Side-chain replacements in a minibinder against a sigma factor 70 domain protein

The target was an RNA polymerase sigma factor 70 region 4 type 2 domain-containing protein from Micromonospora.

Target sequence: MTEPTFAYPTVMDAEGVDARELARLVGRLPKMPPVQRAKAARELVDVAKRVLSLTADEAVVEALQSMTYKALAAELGTSEASVNKAVSRHRNPGMRDRRKS

Starting binder sequence: SNEDDRDLIQFLKDAIRLLRGAVRHLEGMYARRAARGASPEDDFQKWLAKWIAGLKAKIRKSKEAIARLEAAVRARS

Backbone model:
Amino acid sequence: MTEPTFAYPTVMDAEGVDARELARLVGRLPKMPPVQRAKAARELVDVAKRVLSLTADEAVVEALQSMTYKALAAELGTSEASVNKAVSRHRNPGMRDRRKS
Amino acid sequence: SNEDDRDLIQFLKDAIRLLRGAVRHLEGMYARRAARGASPEDDFQKWLAKWIAGLKAKIRKSKEAIARLEAAVRARS
Repeated sequence: MTEPTFAYPTVMDAEGVDARELARLVGRLPKMPPVQRAKAARELVDVAKRVLSLTADEAVVEALQSMTYKALAAELGTSEASVNKAVSRHRNPGMRDRRKS
Repeated sequence: SNEDDRDLIQFLKDAIRLLRGAVRHLEGMYARRAARGASPEDDFQKWLAKWIAGLKAKIRKSKEAIARLEAAVRARS
């Protein structure tokens, strides 16, 4: 299904995935029949995860312009391997996507 | 039922707002990267464009579903 595919935006939604809108959508899930609820919840997770993953990986690459891998890993509370994976995803964004072809 | 259809309509309207915010966010990322010299041929720029188009298609389909549900509710009232 589904396939959801500019003027330059002048003001961005700072959150990328608006937490208030997401909470409102999650709050509507209990009213749904179970199959619709599962589908809706999985779609919300997919959208949120993809947008946030793209944002985080791009931010990691940007931060590495002025920080070492070691310093950034320490700031993020993660490993250098995790930082390296984010860089790899950014450079090869389709590698981890499960395409249906 | 009409009540179920009205609930789904409201869910879809809220989803469109969330999706519009996500589109604006990714469009901003695309534009900032372009301003820093990223080419439209850059692999990440192409992936951003693909996801933006996908989210816009979800918005369009949601609007179409709302229209169908609204017509169904009107026909039953």

All complexes were modeled, so structures and binding outcomes alike are predictions rather than measurements.

The first round made Arg17Lys/Phe44Ala in the binder. Arg17, in helix 1, had formed a salt bridge with target Glu21, while Phe44, in helix 2, had rested against target Leu54, Glu58, His90 and Pro93. The pair was disfavored by the calculation, and the starting design remained the reference. No reliable pose emerged. Losing the aromatic ring was a plausible cost, but the two replacements were not tested separately.

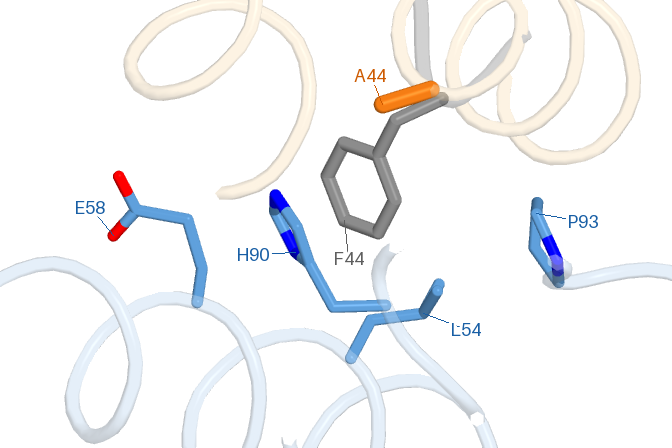
Phe44Ala laid onto the earlier pose, with the old side chain gray, the new one orange, and target Leu54, Glu58, His90 and Pro93 blue. The close-ups each come from a single predicted structure, whose polar contacts are dashed; the text counts only contacts that most of the models share.

Next came Leu55Ala/Lys58Arg in helix 2, where both original side chains touched target Val47. The calculation strongly disfavored this variant and could not place it with confidence. Poorer hydrophobic cover for the valine may have contributed, though either replacement could have been responsible.

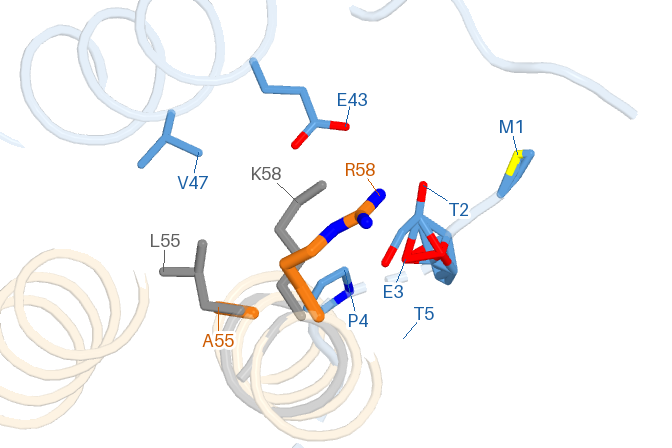
Leu55Ala/Lys58Arg superimposed on the earlier pose, with target residues including Glu43 and Val47.

Asp14Tyr changed a helix 1 aspartate that lay against target Arg24 and Leu25 and formed a salt bridge with Arg28. It was disfavored relative to the reference. The pose was uncertain, but a neutral ring presumably suited those arginines less well than a carboxylate.

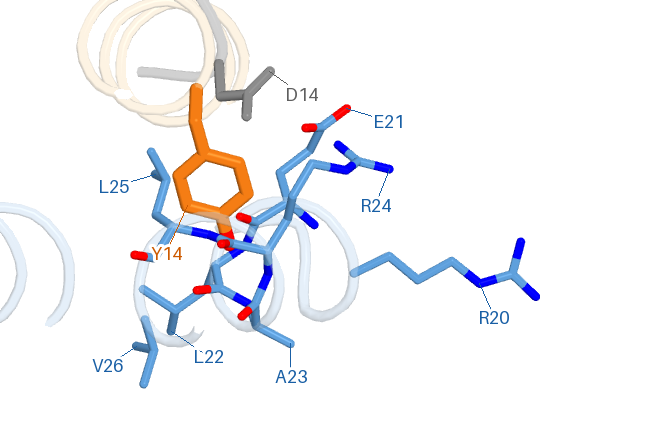
Asp14Tyr laid onto the earlier pose, near target Glu21, Arg24 and Leu25.

Round four introduced Ala15Tyr in helix 1, where the alanine only grazed target Leu25. Strongly favored by the calculation, this became the reference. The tyrosine lay against target Glu43, Leu44 and Val47 and hydrogen-bonded to Glu43, probably filling space that a methyl group had left empty. Binder Leu8 also reached target Gln36, while binder Trp47 and Leu55 lost touch with target Asp97 and Val47, respectively.

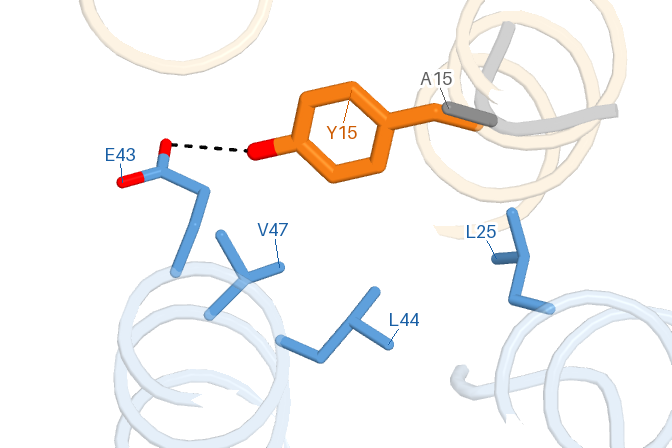
Ala15Tyr with target Leu25, Glu43, Leu44 and Val47.

Leu8Met then altered the helix 1 leucine that now touched target Gln36. The calculation had no real preference, so leucine stayed. Methionine kept that contact and added target Met32, and binder Trp47 regained target Asp97, but these additions apparently counted for little.

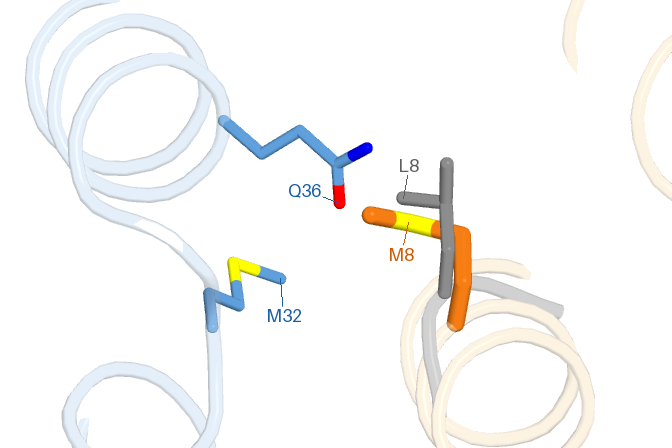
Leu8Met beside target Met32 and Gln36.

In round six, Leu18Phe replaced a helix 1 residue nestled among target Val17, Asp18, Glu21, Leu22 and Leu25. It was neither favored nor disfavored, and the reference stood. The ring exchanged target Asp18 for Val47 and kept the other neighbors, suggesting that the site could accept a larger nonpolar group without rewarding it.

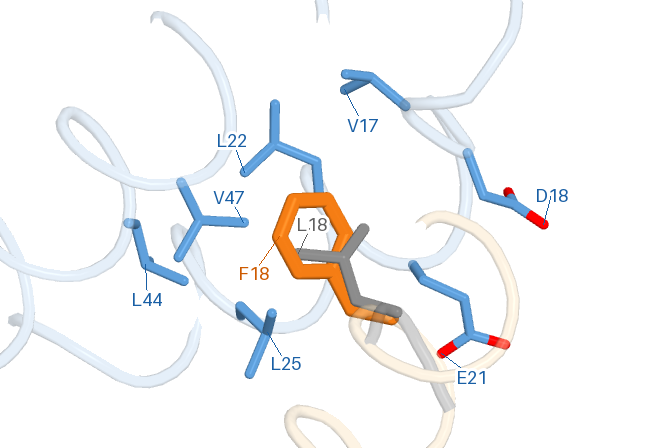
Leu18Phe among target Val17, Asp18, Glu21, Leu22, Leu25 and Val47.

Gln10Ala/Trp47Gln involved both binder helices. Gln10 had leaned on target Arg28, and Trp47 on target Leu54, Pro93 and Gly94. The calculation favored the pair, and both replacements joined Tyr15 in the reference. Ala10 scarcely reached Arg28, and Gln47 retained only Pro93. The diminished contacts did not explain the gain, and neither replacement could be credited alone.

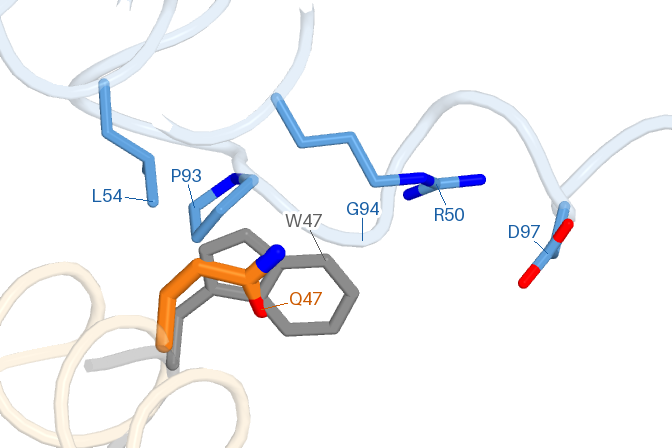
Trp47Gln with target Arg50, Leu54, Pro93, Gly94 and Asp97.

Round eight tried Leu18Tyr, at the leucine still surrounded by target Val17, Asp18, Glu21, Leu22 and Leu25. This was strongly disfavored and was not kept. The new ring reached target Leu44 and Val47 and hydrogen-bonded to the Leu44 backbone, but binder Tyr15 lost target Leu25 and Glu43, and binder Leu8 lost Gln36. Since phenylalanine had been tolerated in the previous reference, the hydroxyl was the likely problem, perhaps fitting into this greasy site only at the expense of Tyr15.

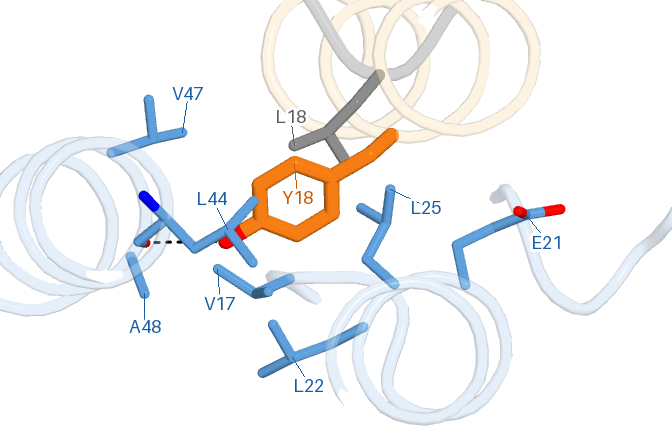
Leu18Tyr among target Val17, Glu21, Leu22, Leu25, Leu44 and Val47.

Farther along helix 1, Met29Thr replaced a side chain lying across target Thr55 and Glu58. The calculation disfavored it by a wide margin. Threonine only brushed target Leu54 and Glu58, and the pose shifted, costing binder Leu8, Phe11 and Tyr15 their respective contacts with target Gln36, Leu44 and Leu25. Methionine's reach probably helped seat the whole helix in a way that a short, branched residue could not.

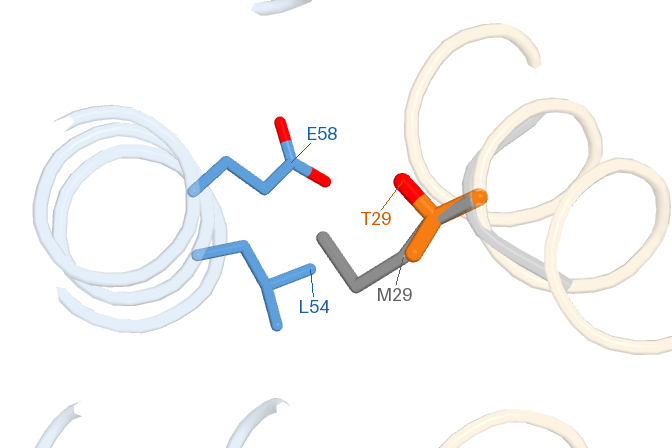
Met29Thr near target Leu54 and Glu58, with the old binder laid onto the new pose.

Round ten made His25Leu in helix 1, where the histidine touched target Glu15 and Gly16 and hydrogen-bonded to Thr55. The variant was heavily disfavored, leaving the reference unchanged. No dependable pose was obtained, but leucine's side chain cannot hydrogen-bond, so the loss of a polar anchor was a reasonable inference.

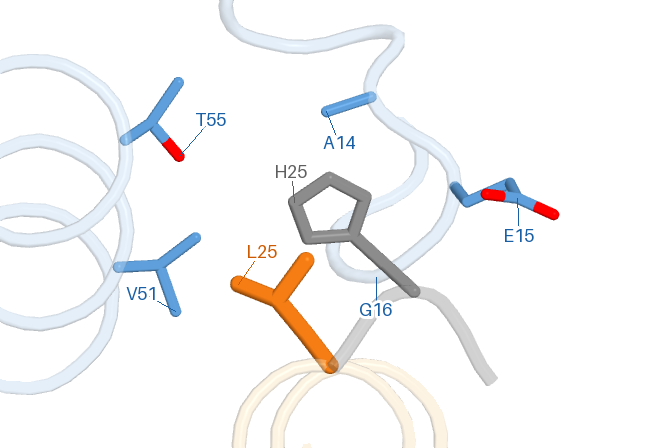
His25Leu with target Ala14, Glu15, Gly16, Val51 and Thr55.

Phe11Trp enlarged a helix 1 ring that sat among target Leu25, Arg28, Met32, Ala40 and Leu44. It was strongly disfavored by the calculation. Tryptophan kept those neighbors and even hydrogen-bonded to the Leu25 backbone, yet binder Tyr15 lost its packing against target Glu43, and binder Leu26 parted from target Leu54. The indole may have been too bulky to fit without disturbing the surrounding interface.

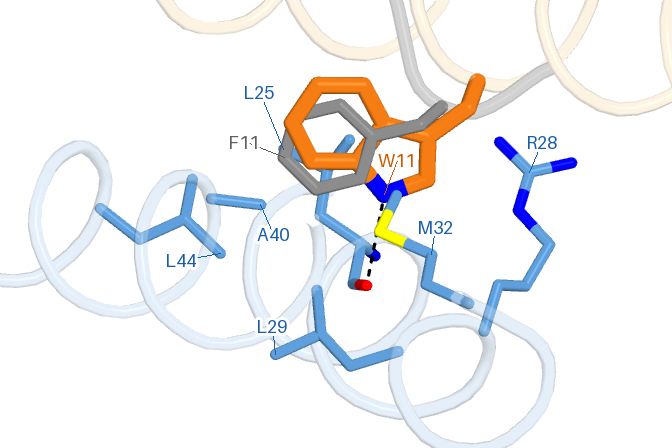
Phe11Trp among target Leu25, Arg28, Met32, Ala40 and Leu44.

Phe11Glu replaced the same ring, in its largely nonpolar pocket beside target Arg28, with an acid. The calculation sharply disfavored this too, and phenylalanine stayed. The binder's placement was unresolved, but burying a charge there probably cost more than pairing with the arginine could repay.

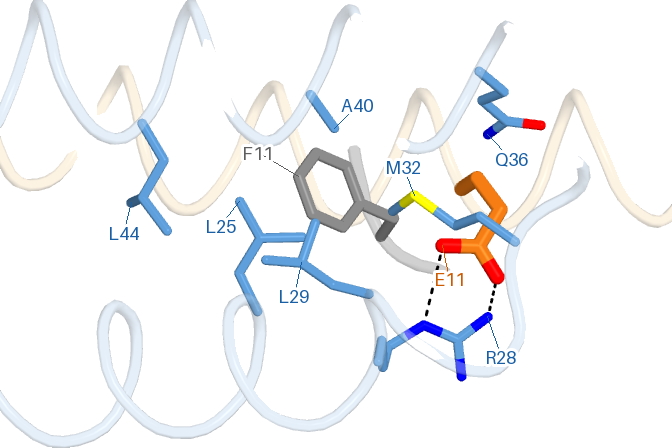
Phe11Glu with target Leu25, Arg28, Leu29, Met32, Ala40 and Leu44.

In round thirteen, Trp51Glu changed a helix 2 residue that rested on target Arg50 and Leu54. The replacement was favored by the calculation and carried into the reference. Glutamate kept both contacts and added a salt bridge to Arg50, while binder Phe44 regained target Pro93. The charge pairing likely outweighed any repulsion from nearby target Asp97.

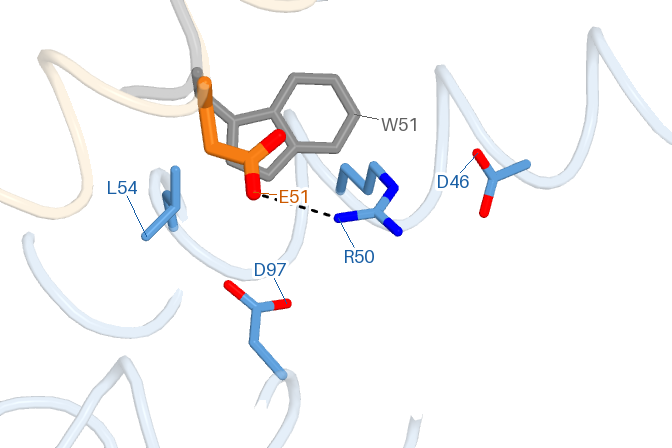
Trp51Glu with target Asp46, Arg50, Leu54 and Asp97.

Asp14Glu lengthened the helix 1 acid, which by then bridged target Arg24 and Arg28, touched Leu25 and lay near the like-charged Glu21. The calculation was essentially indifferent, so aspartate was retained. Glutamate gave up the Arg28 bridge but kept the other interactions, and binder Arg36 paired with target Glu62. Negative charge seemed to matter more here than exact length.

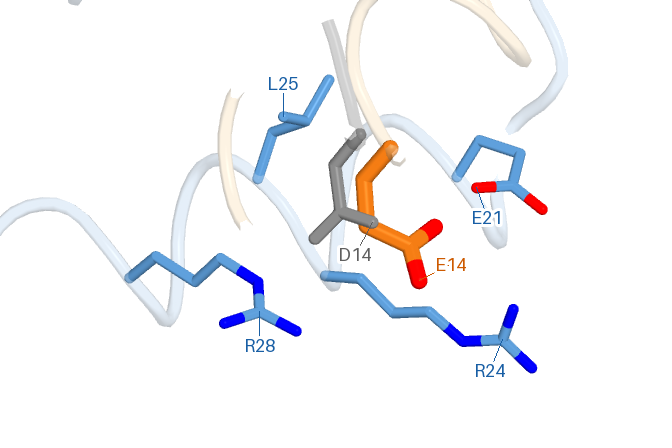
Asp14Glu beside target Glu21, Arg24, Leu25 and Arg28.

Asp14Pro/Leu26Val changed that same arginine-bridging aspartate together with a helix 1 leucine that touched target Val51. The combination was strongly disfavored and set aside. Proline touched only target Leu25, and valine met target Leu54 instead of Val51. Contacts rearranged along the helix, with binder Phe11, Tyr15 and Met29 each losing a packing partner. Lost salt bridges and proline's tendency to distort helices offered a likely explanation, although the valine may have contributed.

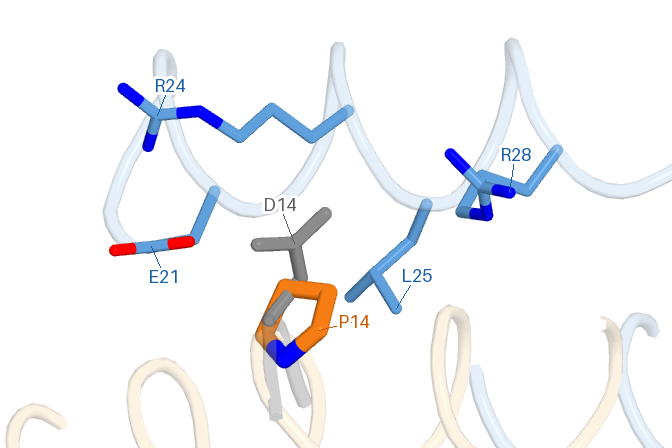
Asp14Pro beside target Glu21, Arg24, Leu25 and Arg28.

Round sixteen made Ala22Leu/Leu48Ile. Ala22, in helix 1, had made glancing contact with target Gly16 and Val51, as had Leu48, in helix 2, with target Leu54. The calculation favored neither the variant nor the reference, which was kept. Leu22 settled against Val51 and Ile48 remained peripheral, while binder Tyr15 lost target Val47 and binder Leu18 lost target Asp18 and Leu22. The gains and losses may simply have canceled.

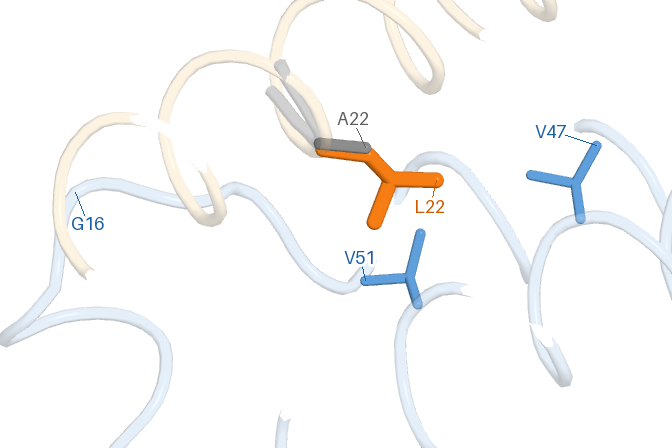
Ala22Leu with target Gly16, Val47 and Val51.

The best design overall carried Gln10Ala/Ala15Tyr/Trp47Gln/Trp51Glu. It was strongly favored over the start by the calculation, and its interface was predicted with confidence.

Final binder sequence: SNEDDRDLIAFLKDYIRLLRGAVRHLEGMYARRAARGASPEDDFQKQLAKEIAGLKAKIRKSKEAIARLEAAVRARS

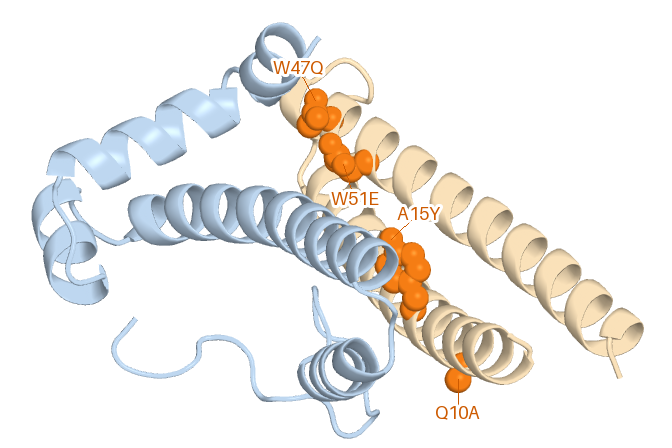
The whole final complex, with the target pale blue, the binder pale orange, and side chains that differ from the start as orange spheres.

Taken together, the predictions favored a closely fitted hydrophobic face on binder helix 1, set against the target surface around Leu25, Leu44 and Val47. That meant phenylalanine at position 11, tyrosine at 15 with a hydrogen bond to target Glu43, and leucine or phenylalanine at 18. Farther along, they preferred a hydrogen-bonding His25 and a long Met29 by target Thr55. They also favored binder acids facing target arginines: aspartate or glutamate at 14 near Arg24 and Arg28, and glutamate at 51 near Arg50. Evidence for binder Ala10 and Gln47, and for keeping Arg17, Leu26, Phe44, Leu55 and Lys58, came only from paired replacements.

The predictions argued against tryptophan or an acid at binder position 11, tyrosine at 18, leucine at 25, threonine at 29, and removing the charge at 14. In the hydrophobic core, an extra hydrogen bond did not improve predicted binding when it came with poorer packing by Tyr15.